# A helical minibinder for a Blepharisma stoltei glutaredoxin domain

The binder covers a mostly helical surface of its target, the glutaredoxin domain-containing protein of Blepharisma stoltei. Its second and third helices lie against one target helix and the loop leading into it.

Target sequence: MGAYCCSSQEPTRDDFSIENEVKDSNVVVFSKPGCTDSLRAKTLLYSIDALPKVIEVNKRTYYLKEKLKLETKQESFPYVFIAGKFIGGYEELQNQINKGTIQKMLKDENNKQTQ

Starting binder, 76 residues: VIARVLRSKRRFSKRERERIKAESNKELDAMAYRLARAINRSGLSPEAKLRALEAVMRPLDRISRAVKRILRRSAQ

The two are predicted to dock like this:
């Protein structure tokens, strides 16, 4: 019995997708190495105990920059997503954290998970 | 690697500059995480936490810019 087995059980590779990445986590930051505003955005999120999923955009993943630019209309890093919603860069994030908006969005998202 | 780069007077090759950039970014992120977590765990009022965070971000930003400046000079 020459069995032709095993080859179909392994999953295929998932395509890398911005939409999938932002759906998986309530806090996602697309960051560029050495970018000052990317560091500032991460630090703000750390300070409110909102640990981000950080996706580093480098030479291997540079296609992400063009996709982010097209989808968000923003030209520069970082790209911050909270609860799947695009917030903007560092200045936009800081403004909304100061207003308490980010903290509320995350609290509301956690409550939806339990309800 | 940040301390070494800030003290150095020599030029760096392209490979060295890319390694320094990656390593310094990791060091800055680790410092930012530890400082932000310490502020978050403090008994400070919300307003005092925001002031402390702003005070911490300025020197981190200065260090980041200083490293970039040295690497740019090294590249001509």

Both the structures and the binding outcomes described here are computed, not measured. Each design is made from, and compared with, the best design so far, and its mutations are dropped unless they are said to carry forward. Mutated residues always belong to the binder.

## 1. Positions 28 and 61

Isoleucine goes in place of Leu28, which grazes target Leu39, and glutamate in place of Asp61, which packs on target Thr36 and forms a salt bridge with target Arg40. Together they make predicted binding about the same.

Ile28 packs on Leu39 and Glu61 keeps the bridge, while binder Lys68 loses a hydrogen bond to Thr36. Both mutations preserve side-chain character, which may explain the tolerance.

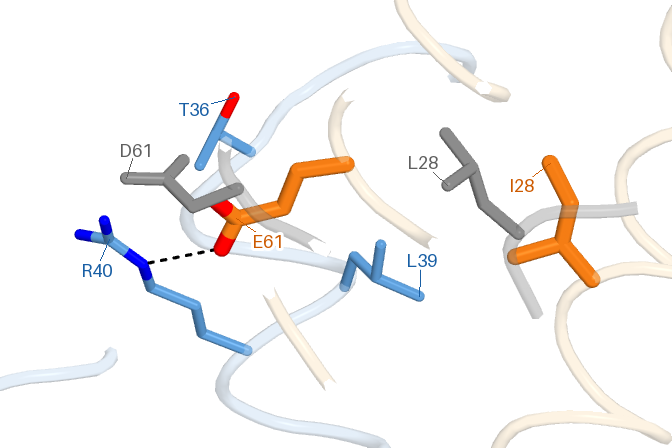
Ile28 and Glu61 with target Thr36, Leu39 and Arg40; old side chains are gray, new ones orange and target residues blue. Here and below, any dashes link polar atoms that lie close in one sampled model; the discussion ignores those that don't recur across predictions.

## 2. Positions 32 and 33

This design has aspartate in place of Ala32, which rests on target Thr43, and phenylalanine in place of Tyr33, which rests on target Tyr46. These mutations within the binding region are predicted to disfavor binding.

No reliable pose emerges. Burying a charge at 32 is plausibly costly, though the lost hydroxyl at 33 may also matter.

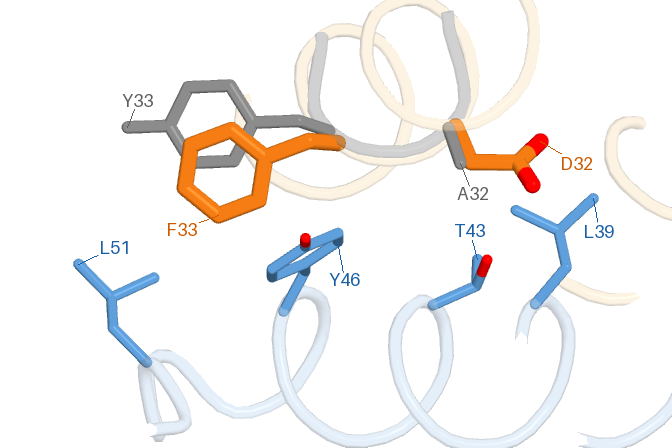
Asp32 and Phe33 with target Thr43 and Tyr46.

## 3. Positions 1 and 57

Methionine goes in place of Val1, which has no lasting target contact, and glutamine in place of Met57, which packs on target Arg40 and Thr43. The mutant's predicted binding is greatly enhanced, and both mutations carry forward.

Met1 stays clear of the target, Gln57 packs on Arg40, and binder Lys68 loses its hydrogen bond to target Thr36. A polar amide may suit the charged Arg40 better than methionine does, but the contacts alone do not explain the gain.

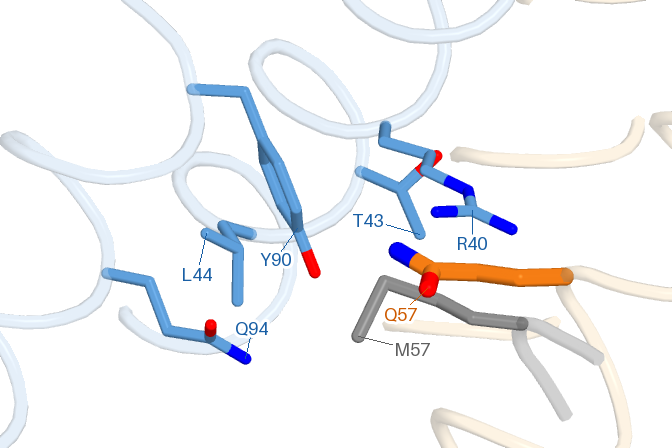
Gln57 with target Arg40, Thr43 and Tyr90.

## 4. Positions 53 and 57

Arginine goes in place of Leu53, which contacts target Ser47, and glutamate in place of Gln57, which contacts target Arg40. The pair is worth a look because it severely impairs modelled binding.

The binder's placement becomes uncertain. Glutamate might be expected to pair with Arg40, but partly burying two new charges may cost more than it returns.

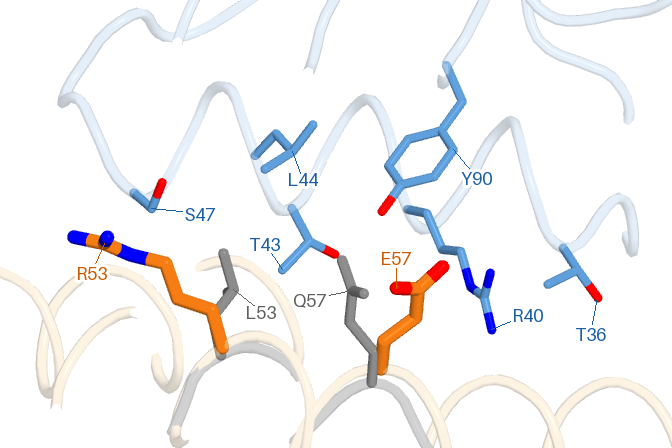
Arg53 and Glu57 with target Arg40, Leu44 and Ser47.

## 5. Positions 25 and 36

Here arginine is in place of Asn25, which touches target Pro33 and hydrogen-bonds to target Glu56, and valine in place of Ala36, which sits against target Tyr46 and Ser47. This makes predicted binding much weaker.

The model finds no convincing arrangement. Branched valine may not fit the space alanine fills, and arginine could also be at fault.

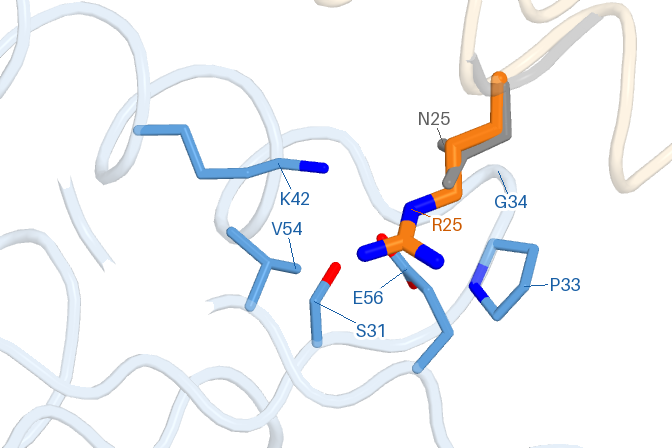
Arg25 with target Pro33 and Glu56.

## 6. Positions 60 and 68

Glutamate goes in place of Leu60, which brushes target Leu39, and isoleucine in place of Lys68, which packs on target Gly34 and hydrogen-bonds to its backbone. These interface mutations strongly disfavor predicted binding.

The complex is no longer well defined. Isoleucine's side chain cannot donate that hydrogen bond, and glutamate is probably a poor neighbor for a leucine.

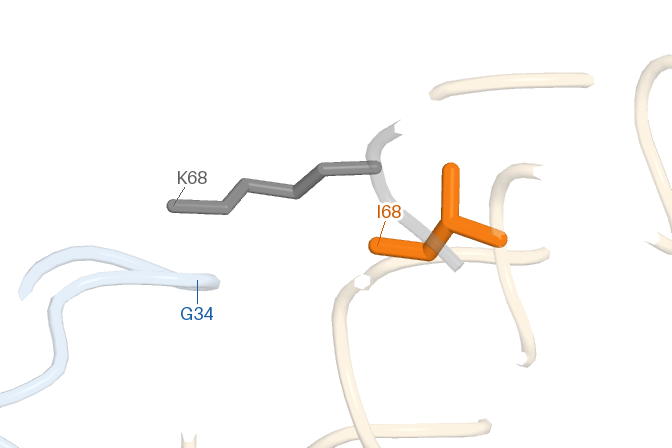
Ile68 with target Gly34.

## 7. Positions 32 and 68

The design puts isoleucine in place of Ala32, now against target Thr43 and Tyr46, and methionine in place of Lys68, the partner of target Gly34. The mutant's computed binding is sharply diminished.

No dependable pose results. Isoleucine may crowd the target helix, while methionine offers lysine's reach without its amine.

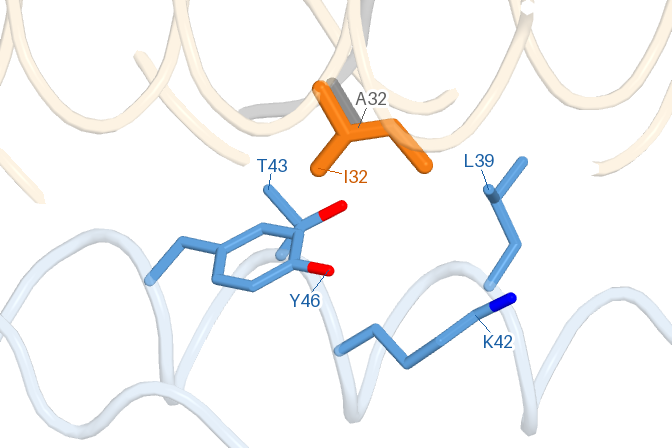
Ile32 with target Thr43 and Tyr46.

## 8. Positions 60 and 61

Phenylalanine goes in place of Leu60, beside target Leu39, and glutamate in place of Asp61, which bridges to target Arg40. The combination merits a look because it greatly impairs predicted binding.

The binder is not placed reliably. Glu61 is tolerated in design 1, albeit in a different background, so the bulky ring at 60 is the likelier cause.

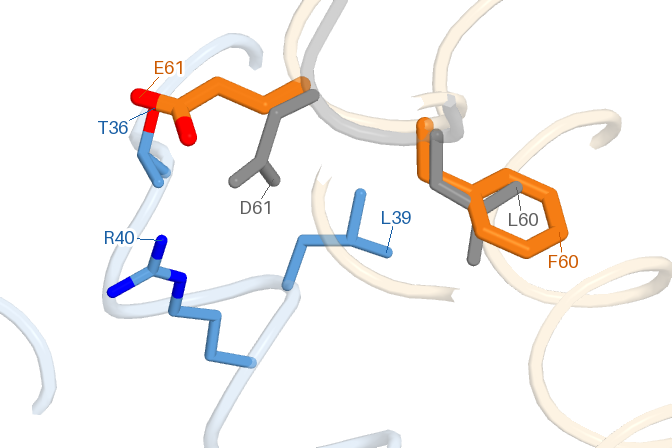
Phe60 and Glu61 with target Thr36, Leu39 and Arg40.

## 9. Positions 32 and 36

Serine goes in place of Ala32 and isoleucine in place of Ala36, two residues that between them cover target Thr43, Tyr46 and Ser47. The mutations make modelled binding far weaker.

The pose is uncertain. As with valine in design 5, a branched residue at 36 may hold the helices apart, and serine adds polarity at a close contact.

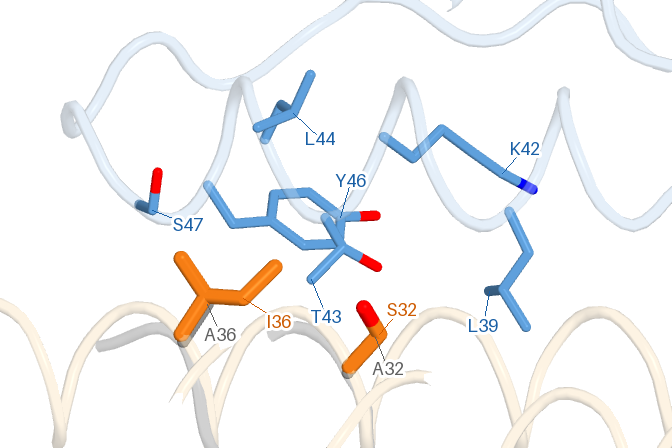
Ser32 and Ile36 with target Thr43, Tyr46 and Ser47.

## 10. Positions 60 and 68

This design has asparagine in place of Leu60, near target Leu39, and leucine in place of Lys68, which bonds to target Gly34. Within the binding region, these mutations are expected to disfavor binding heavily.

No trustworthy complex appears. Each nonpolar replacement of Lys68 removes its hydrogen bond, a plausible shared cause, though each comes with a second mutation.

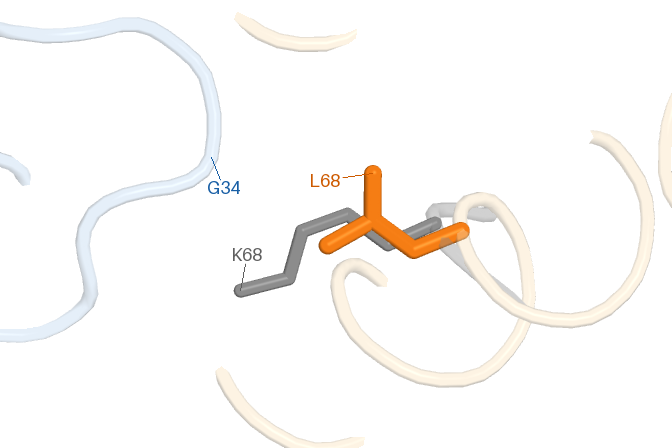
Leu68 with target Gly34.

## 11. Positions 57 and 61

Threonine goes in place of Gln57 and tyrosine in place of Asp61, both of which contact target Arg40. Predicted binding of the mutant is greatly diminished.

The model cannot settle on a placement. Threonine may be too short to reach Arg40, and tyrosine cannot form the salt bridge.

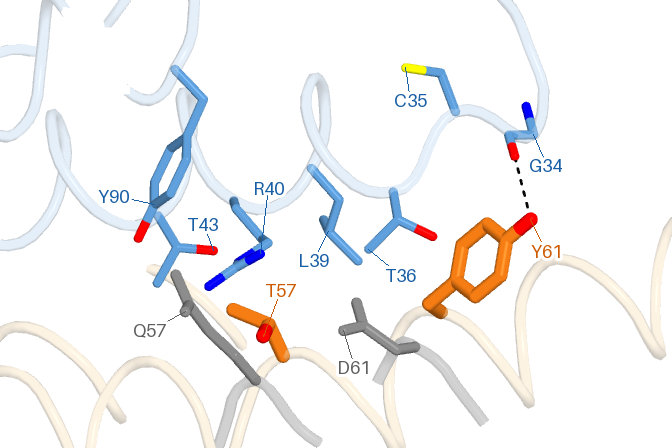
Thr57 and Tyr61 with target Thr36, Arg40 and Thr43.

## 12. Positions 53 and 65

Isoleucine goes in place of Leu53, which packs on target Ser47, and glutamate in place of Arg65, which just reaches target Thr36. The pair is worth a look because it improves predicted binding. Both mutations carry forward.

Ile53 retains the Ser47 contact, and Glu65 hydrogen-bonds to Thr36. That bond may help, as may removing a positive charge from a helix facing target Arg40, but neither mutation is tested alone.

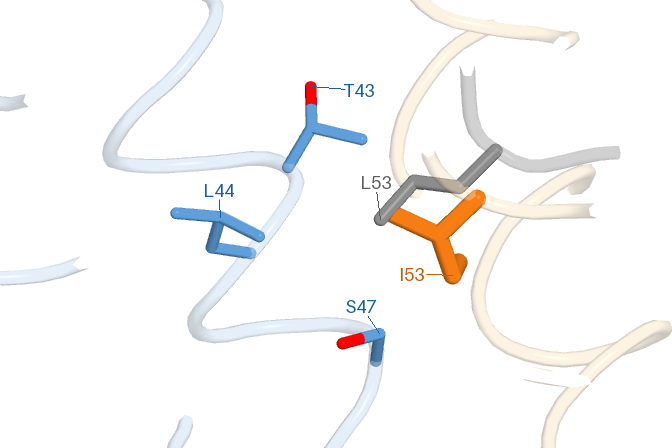
Ile53 with target Thr43, Leu44 and Ser47.

## 13. Positions 14 and 29

Arginine goes in place of Lys14, near the similarly charged target Lys59, and leucine in place of Asp29, which forms a salt bridge with target Lys42 and lies near target Glu56. This makes computed binding much weaker.

There is no clear pose. Position 14 keeps its charge, so the lost bridge seems the likelier cause.

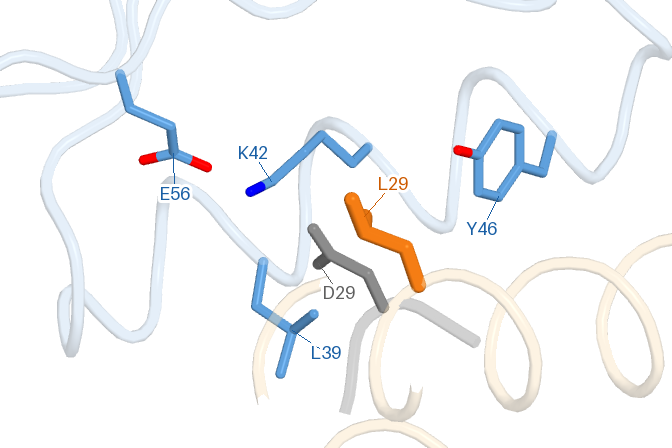
Leu29 with target Lys42, Tyr46 and Glu56.

## 14. Positions 28 and 61

Here valine is in place of Leu28, now packed on target Leu39, and serine in place of Asp61, which contacts target Thr36 and Arg40. These binding-region mutations strongly disfavor modelled binding.

Val28 still meets Leu39, but Ser61 only grazes its neighbors, and the missing salt bridge probably matters most. Binder Gln57 gains contact with target Thr43, while binder Lys21 and Asn25 leave target Pro33 and Asn25 loses its bond to target Glu56.

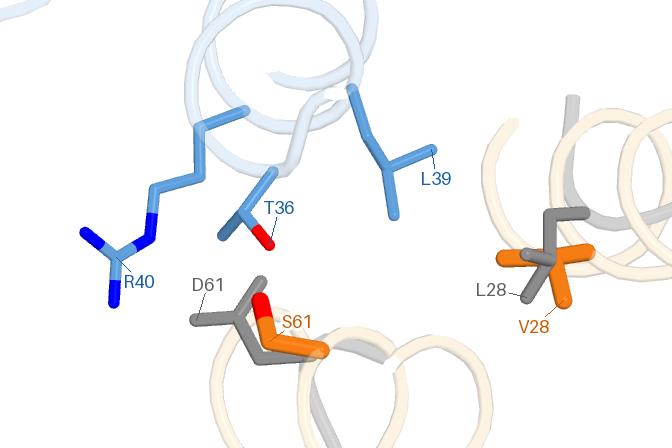
Val28 and Ser61 with target Thr36, Leu39 and Arg40.

## 15. Positions 25 and 29

Lysine goes in place of Asn25, which contacts target Pro33 and Glu56, and threonine in place of Asp29, the partner of target Lys42. The mutant's expected binding is severely diminished.

The binder has no well-supported position. Removing an acid and adding a base near Lys42 probably spoils the charge match.

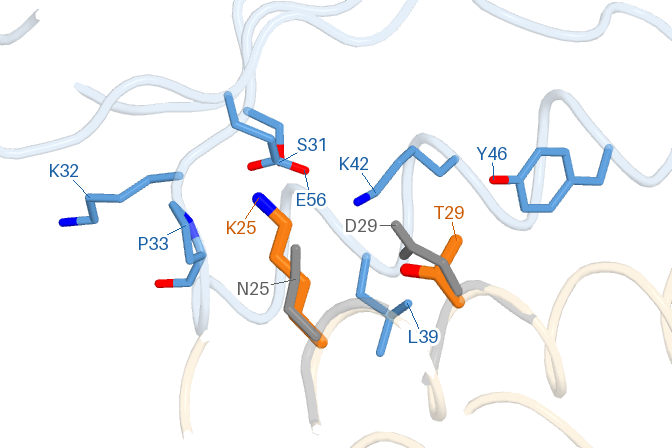
Lys25 and Thr29 with target Pro33, Lys42 and Glu56.

## 16. Positions 35 and 59

Glutamine goes in place of Leu35 and also in place of Pro59, neither of which steadily touches the target. The pair merits a look because it greatly improves predicted binding. Both mutations carry forward.

Neither glutamine makes a steady target contact either. However, binder Asp29 now packs on and hydrogen-bonds to target Tyr46, and binder Gln57 hydrogen-bonds to target Arg40. Binder Lys14 moves away from target Lys59, and binder Lys21 and Asn25 no longer pack on target Pro33. Proline disrupts helices, so replacing it may let the third helix seat better, though Gln35 could contribute too.

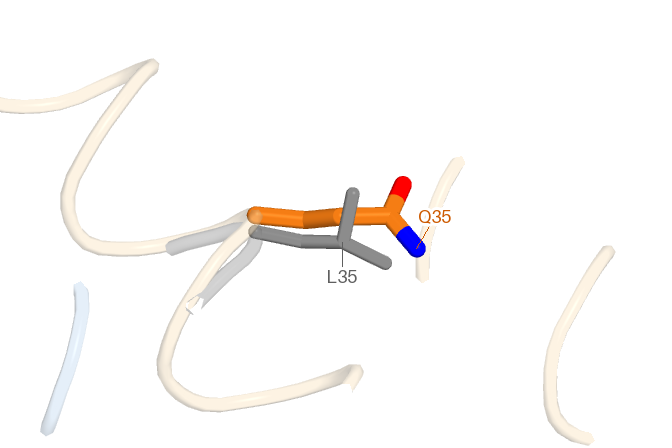
Gln35, with no target residue close enough to be drawn.

## 17. Positions 29 and 32

Leucine goes in place of Asp29, which bonds to target Lys42 and Tyr46, and glycine in place of Ala32, which packs on target Thr43 and Tyr46. Together they make predicted binding far weaker.

No credible pose remains. Leucine can make neither polar bond, and glycine likely loosens both the packing and the helix.

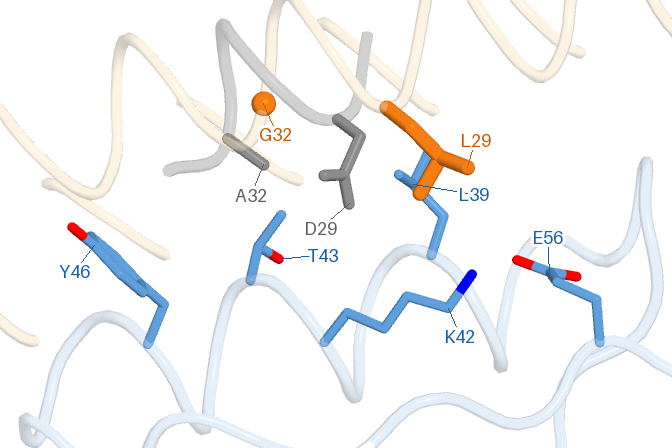
Leu29 and Gly32 with target Lys42, Thr43 and Tyr46.

## 18. Positions 25 and 41

This design has glutamate in place of Asn25, now only skimming target Pro33 and Gly34, and lysine in place of Arg41, which has no lasting target contact. The mutations have a roughly neutral influence on predicted binding.

Glu25 packs on Pro33 and hydrogen-bonds to the Gly34 backbone, but repulsion from target Glu56 may cancel the benefit. Lys41 stays out of the interface.

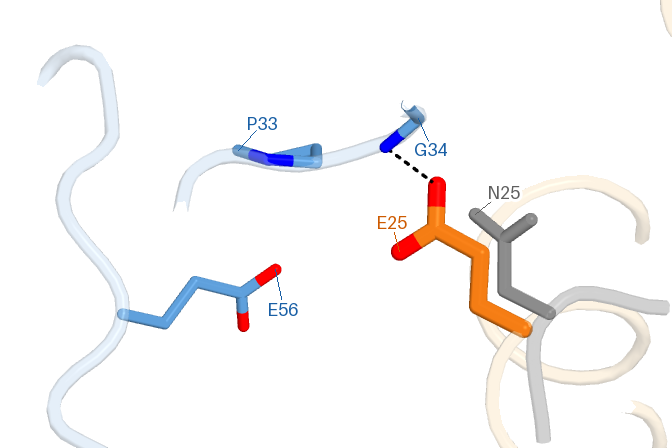
Glu25 with target Pro33, Gly34 and Glu56.

## 19. Positions 54 and 56

Valine goes in place of Glu54, which brushes target Gln94, and asparagine in place of Val56, which brushes target Thr43. The mutant's modelled binding is greatly diminished.

Its pose is unreliable. Such light contacts do not explain the loss; a disturbance of the binder's own fold is possible.

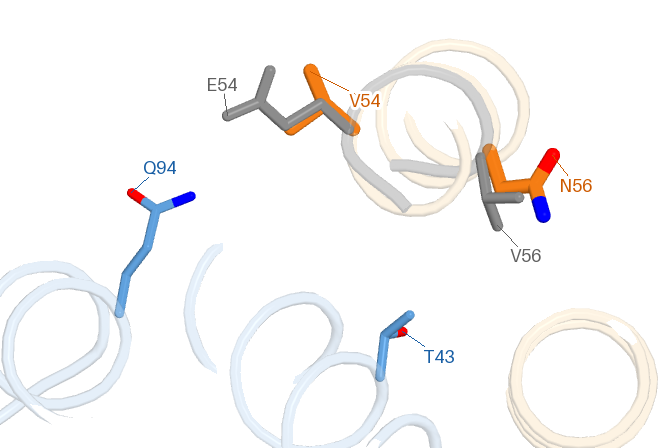
Val54 and Asn56 with target Thr43 and Gln94.

## The best design and what the target wants

Design 16 is best overall, with a confidently modelled interface and far better predicted binding than the start. It carries Met1, Gln35, Ile53, Gln57, Gln59 and Glu65.

Final binder: MIARVLRSKRRFSKRERERIKAESNKELDAMAYRQARAINRSGLSPEAKLRAIEAVQRQLDRISEAVKRILRRSAQ

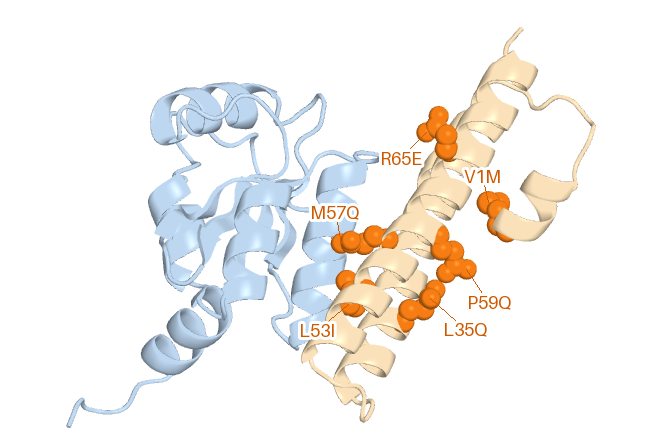
The final complex, with the target pale blue, the binder pale orange and side chains that differ from the start as orange spheres.

Because mutations come in pairs, preferences at single positions are inferences. The predictions favor acids at binder positions 29 and 61, paired with target Lys42 and Arg40. They favor glutamine at 57, which in the final model hydrogen-bonds to target Arg40 and Tyr90, and lysine at 68, bonded to the backbone of target Gly34.

Between these polar anchors, the models favor close packing: alanines at binder positions 32 and 36 against target Thr43, Tyr46 and Ser47, with binder Tyr33 also on Tyr46. Aliphatic side chains suit binder position 53, on target Ser47, and position 60, on target Leu39.

The predictions argue against replacing either alanine, removing either acid, making position 68 nonpolar, or putting a polar or aromatic residue at 60. They also favor looking beyond the contacts, since one large computed gain comes with replacing a helical proline and a leucine that have no steady contact with the target.